Minibinder mutations against an Isosphaeraceae carbonic anhydrase

The target is a carbonic anhydrase from Isosphaeraceae, or possibly one domain of it. The site combines an exposed strand edge with a neighboring helix, where hydrophobic side chains sit among charged ones.

Target sequence: MAADRQLDQYLKSVIDPMLKEDGDKVLLLSCIDLRFPNRIIDTMDGLGYRGKYYHLAMAGASHAARHNAEWTATFEQHLDFAVAEGHVKGVIILDHMDCKAYELYENVPPNSEEERLRHIEVASSVAIAVVERHPTLAGYVHAYLMPKELTEEIAHA

Starting 73-residue minibinder: QPSLSLKFGKPFFALIIAALKRAGVKDVTEDLVDDPEKLIKLYNKAKKEGKKVLDIEFIEENKEQFEEIFEVQ

The binder's first strand pairs with the backbone of target A143 and L145, while its helices cover target I120 and I128 and form salt bridges to target E113 and R116. All structures and effects on binding here come from computation, not experiment. Mutations are always in the binder, and target residues are labelled as such.

The first mutant is P2V/L4F/F8Y/Q65M. Loop residue P2 touches target Y144, strand residue L4 meets target I120 and L145, F8 lies between the target's helix and strand, and Q65 has no steady partner. Against the start, predicted binding is stronger. F4 additionally reaches target H119, A143 and Y144, and Y8 hydrogen-bonds to the backbone of target S124. V2 adds target L145, and M65 meets target D4 and L7. Fuller packing and the new hydrogen bond plausibly help, though no mutation is isolated. All four are carried forward.

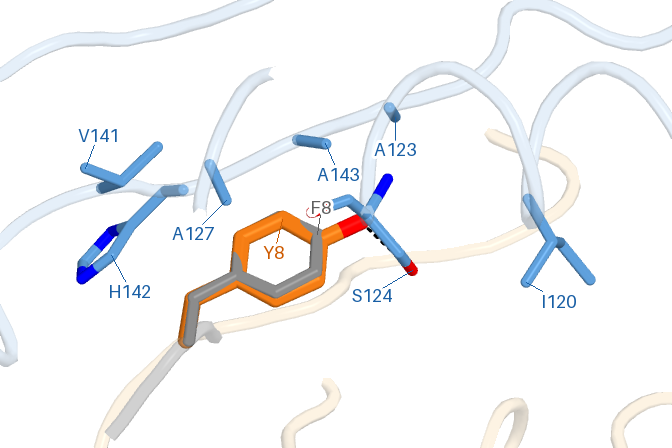
F8Y, with the old side chain gray and the new one orange, among blue target residues including A123, S124, A127 and V141. Dashes in these pictures mark polar contacts in a single prediction; the description keeps to bonds found in a majority of the models.

L6Q/E67K changes a strand residue paired with target A143 and a helix 4 glutamate salt-bridged to target R116. With both in place, predicted binding is far weaker than for the best design so far. No reliable pose emerges. Lysine may repel the arginine, and glutamine may be too polar for the strand's surroundings.

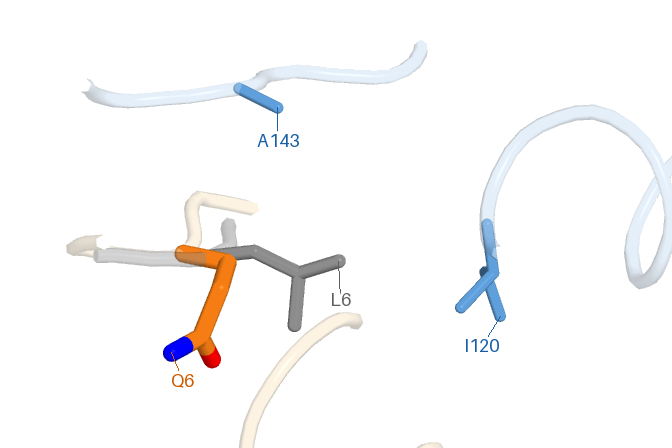
L6Q beside target I120 and A143.

F4I/S5L/Y43I/I56Y replaces the ring between target I120 and L145, along with residues touching target Y144, I128 and L117, respectively. The prediction is that binding is sharply down. The complex cannot be modelled with confidence, but losing the broad F4 ring is one plausible cause.

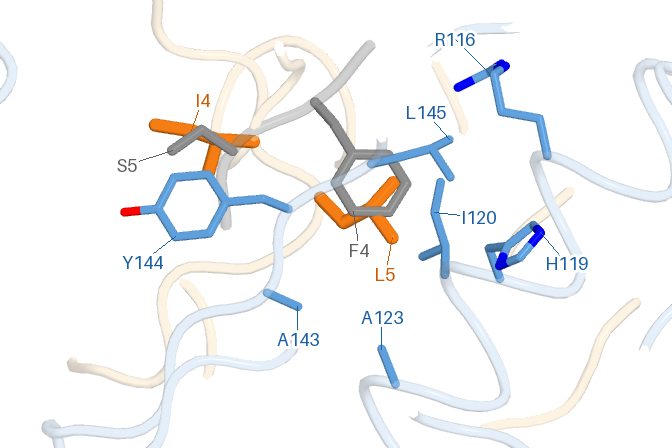
F4I and S5L near target H119, I120, Y144 and L145.

In E30Q/L54I, E30 on helix 2 only grazes target Q6, and loop residue L54 brushes target E121 and I128. Compared with the best design so far, modelled binding is much weaker. There is no dependable pose, and such marginal contacts do not explain the loss.

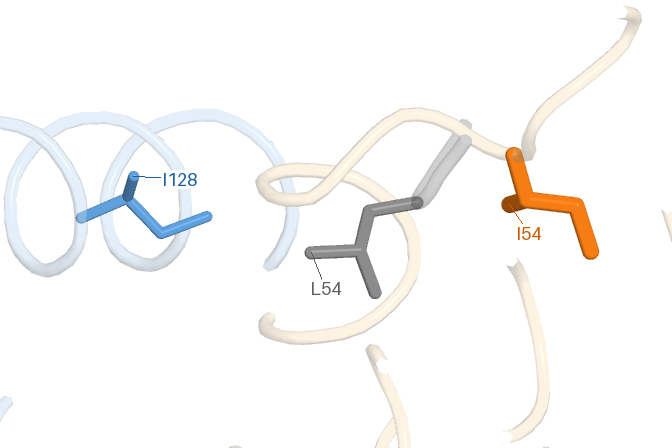
L54I, laid onto the earlier pose, near target I128.

V2I/P11R alters V2, against target Y144 and L145, and P11 in helix 1, against target L7 and Y10. With these changes, expected binding is weaker. I2 meets target T43, L47 and Y144, and R11 meets target L11 and K12. The binder shifts and F4 loses target A143, suggesting a less well seated strand.

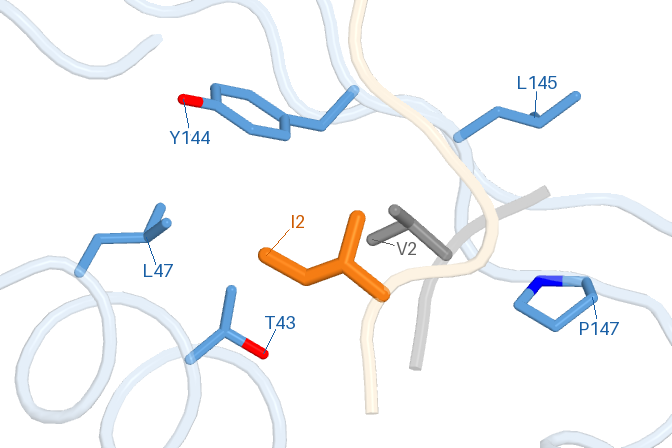
V2I among target T43, L47, Y144 and L145.

L6K/V33L/L54V/E67I changes the partners of target A143 and R116, L6 and E67, plus two residues in glancing contact. Here the computed call is that binding falls steeply. No trustworthy pose results. A charge near hydrophobic surface at position 6 and the missing salt bridge are both candidate causes.

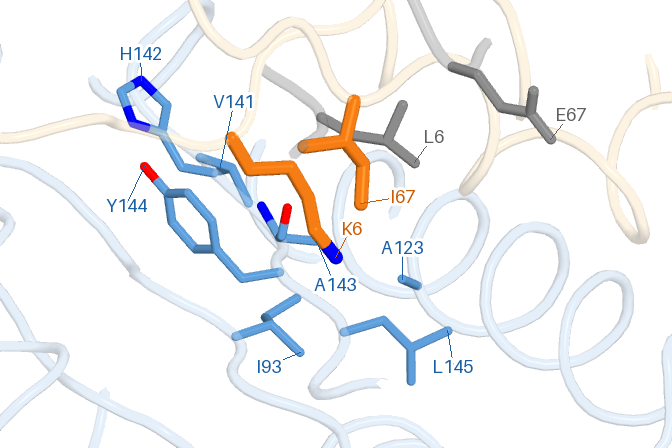
L6K and E67I, laid onto the earlier pose, with target A123, V141, A143 and L145.

F13L/N62H affects F13 in helix 1, resting on target A138, and N62 in helix 4, which scarcely reaches target D4. Against the best design so far, predicted binding is far weaker. The binder's placement is uncertain. The ring may support the binder's fold as well as the interface, but the contacts alone leave this unexplained.

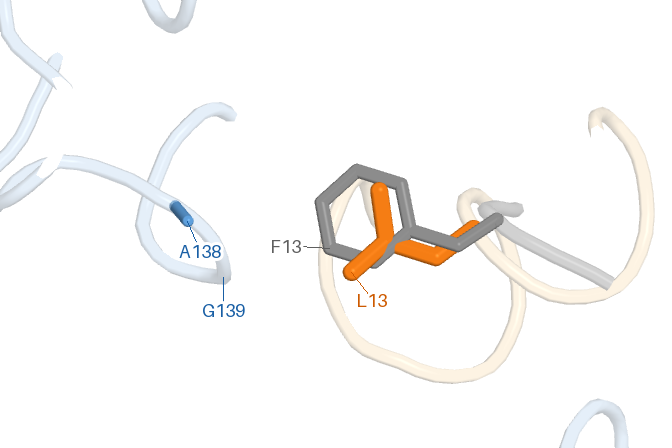
F13L beside target A138 and G139.

In K7F/E37D/F66L/F70G, the first three residues touch target H142, P135 and I120, respectively, while F70 has no lasting contact. With all four in place, modelled binding is much weaker. F7 keeps target H142, but D37 loses its contact and L66 only skims target I120. Shorter side chains probably loosen the packing, and glycine may destabilize helix 4.

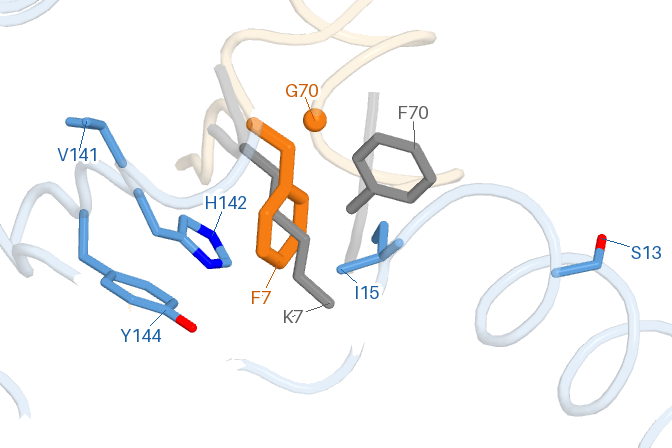
K7F and F70G with target I15, H142 and Y144.

V2I/S5Y/F13E/I40Y changes two neighbors of target Y144, the ring on target A138, and a helix 3 residue covering target I128, V131 and E132. Binding is predicted to drop sharply. In a different pose, I2 and Y5 lack steady contacts, E13 hardly reaches the target, and Y40 loses target E132. Added bulk and a charge replacing a hydrophobic ring may displace the binder.

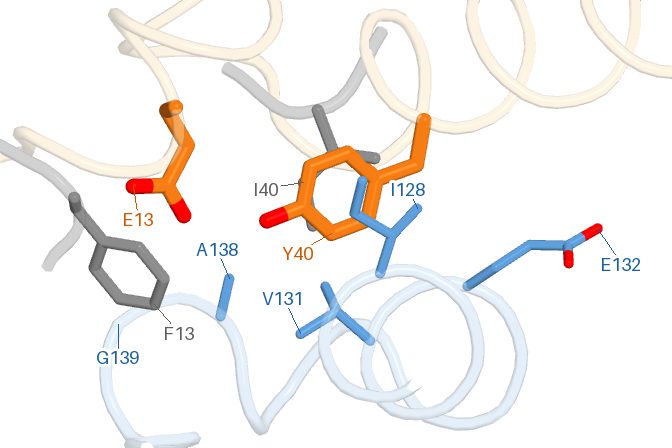
I40Y and F13E near target I128, V131, E132 and A138.

V2M/S3E changes V2, against target Y144 and L145, and strand residue S3, which touches target P147 and hydrogen-bonds to target R116 and L145. Versus the best design so far, computed binding is stronger. The pose shifts, and M2 adds target T43 and M146. E3 loses the bond to target R116 but keeps the strand pairing and reaches target M97. The longer side chains seem to extend the packed surface. Both are carried forward.

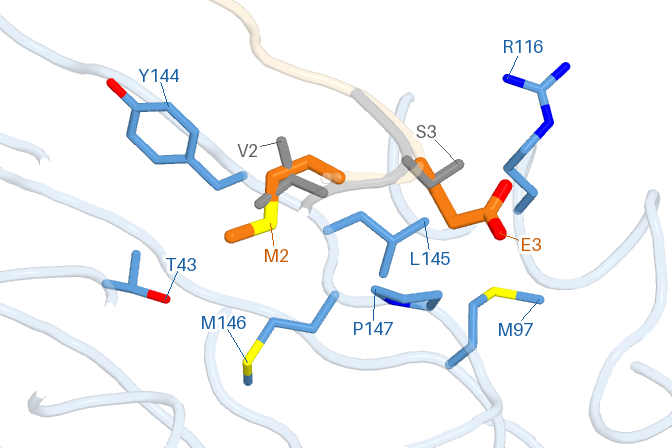
V2M and S3E among target T43, M97, L145, M146 and P147.

L6V/I56M changes L6, now against target I120, and I56 in helix 4, against target L117, R118 and E121. With this pair in place, predicted binding is about the same as for the best design so far. V6 keeps its backbone pairing but loses target I120, M56 retains the same partners, and S5 gains a hydrogen bond to target H142. These hydrophobic swaps appear tolerated but are not kept.

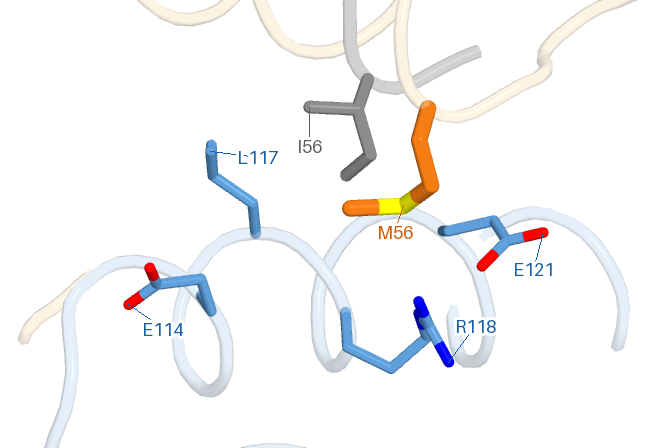
I56M beside target L117, R118 and E121.

Y8Q/Y43W replaces the ring that hydrogen-bonds to target S124 and covers target A123, A127 and V141, plus a helix 3 tyrosine on target I128. The modelled call is that binding is far down. No convincing pose is found. Glutamine probably fills the space between helix and strand poorly, and tryptophan may be too bulky.

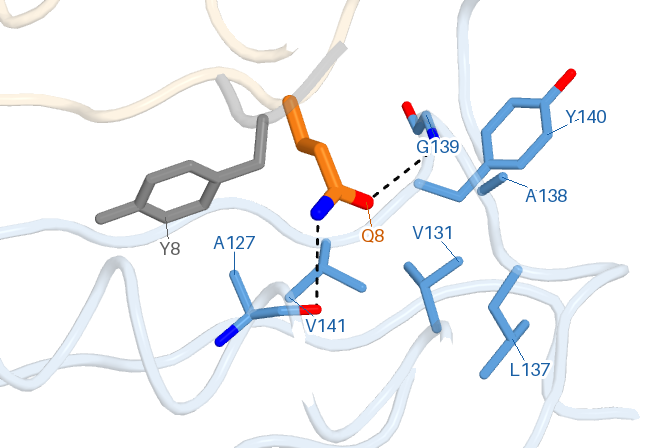
Y8Q near target A127, V131 and V141.

L6Q/Y8F/I56K/E67K alters residues contacting target I120, S124, R118 and R116, respectively. Relative to the best design so far, expected binding is much weaker. Q6 loses target I120, and F8 stays packed but lacks the hydrogen bonds to target S124. K56 sits close to target R118, and K67 forms no salt bridge. Repulsion from these arginines likely adds to the lost contacts.

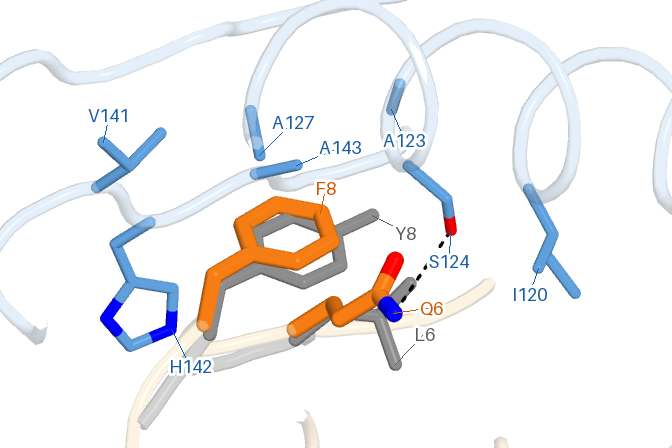
Y8F and L6Q among target I120, S124, V141 and A143.

F4W/F12Q/E37D/Y43S changes the strand's ring beside target H119, two aromatic residues on target I128, and the glutamate on target P135. With these in place, predicted binding is far weaker. The pose is unresolved. Polar replacements may leave target I128 poorly covered, and tryptophan may overfill the space at position 4.

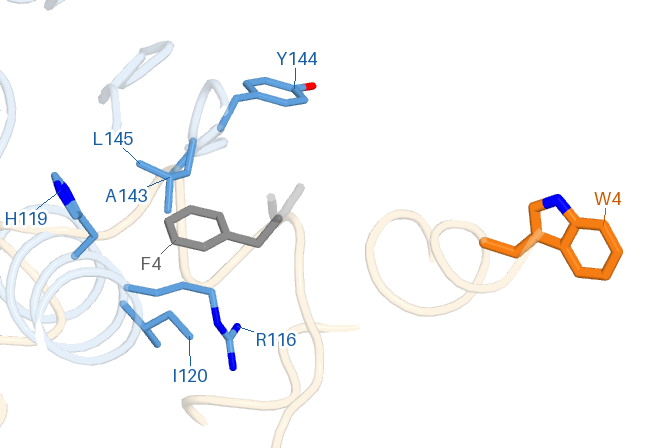
F4W, laid onto the earlier pose, near target H119, I120 and L145.

In L6M/E64K, L6 touches target I120, while E64 in helix 4 has no stable partner. The computed call is that binding is flat. M6 keeps its backbone bond but loses target I120, and F4 loses target Y144. New contacts from E3, S5 and K7 to target R116, H142 and D16 may compensate. Neither mutation is kept.

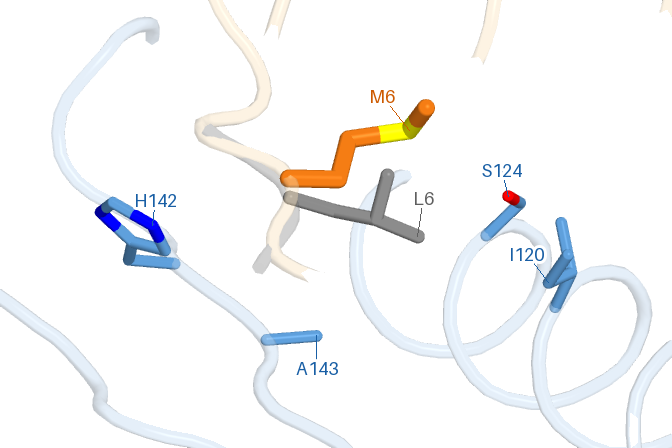
L6M near target I120, S124, H142 and A143.

F4L/P11A changes the ring spanning the target's helix and strand, and a proline that now has no steady contact. Against the best design so far, modelled binding is far weaker. In a shifted pose, L4 retains only target L145, while A11 meets target Y10 and L11. Leucine seems too small to bridge the gap, although P11A may contribute.

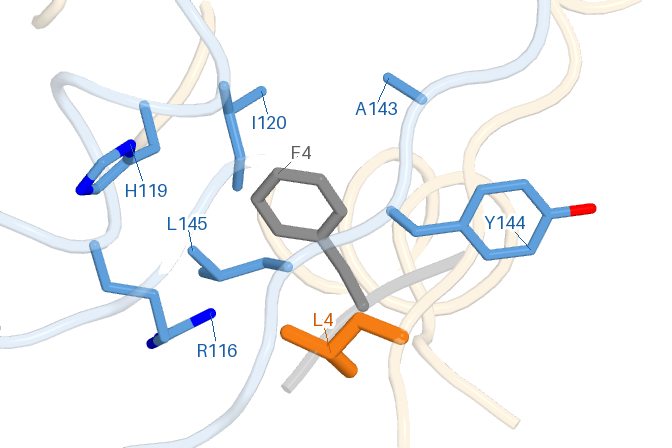
F4L among target H119, I120, A143 and L145.

Q1R/M2L/F4Y/D55L changes M2 and F4, both lying against target Y144 and L145, and loop residues that just brush target P147 and E121. With all four in place, expected binding is much weaker. No reliable complex emerges. The tyrosine hydroxyl may fit poorly in a largely nonpolar space, but the other changes could matter as much.

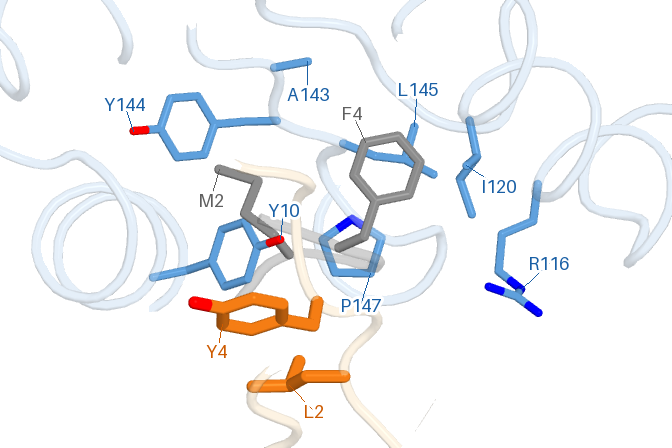
F4Y and M2L near target I120, Y144, L145 and P147.

E3D/L6F/K7N/I40A alters strand residues on target M97, I120 and H142, and the isoleucine over target I128, V131 and E132. The prediction has binding sharply down. D3 loses target M97 but gains a salt bridge to target R116, F6 keeps target I120, and N7 hydrogen-bonds to target H142. A40 retains only target E132. The new polar bonds apparently cannot repay the lost hydrophobic packing.

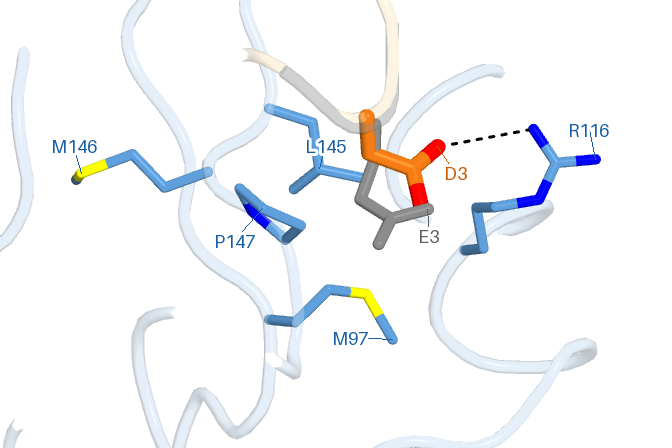
E3D beside target M97, R116, L145 and P147.

The best design overall is P2M/S3E/L4F/F8Y/Q65M relative to the start, with a confidently modelled interface and far stronger predicted binding.

Final sequence: QMEFSLKYGKPFFALIIAALKRAGVKDVTEDLVDDPEKLIKLYNKAKKEGKKVLDIEFIEENKEMFEEIFEVQ

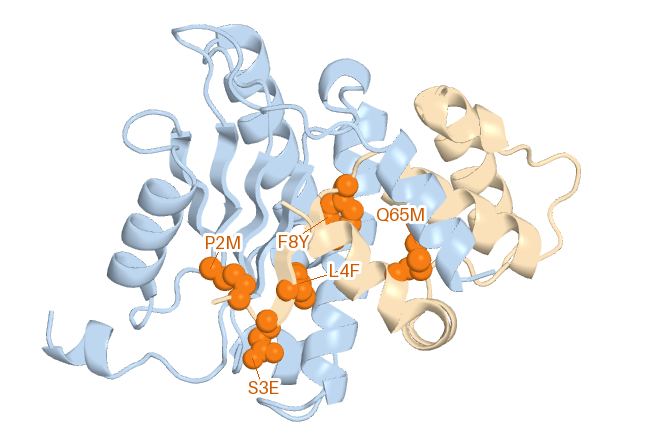
The final complex, with the target pale blue, the binder pale orange and side chains that differ from the start as orange spheres.

The predictions favor a binder that pairs its backbone with target V141, A143 and L145 and sets aromatic rings between that strand and the adjacent helix: phenylalanine at position 4, and tyrosine at 8, where it can hydrogen-bond to target S124. Long side chains, M2 and E3, extend the contact to target T43, M146 and M97. Hydrophobic F12, F13, I40 and Y43 cover the patch around target I128 and A138, while acidic E67 complements target R116. Positions 6 and 56 tolerate some nonpolar alternatives.

The predictions disfavor replacing F4, shrinking the hydrophobic cover or making it polar, putting polar residues at position 6, and placing lysines near target R116 and R118. Every mutant combines several changes, so these preferences for individual positions remain inferences.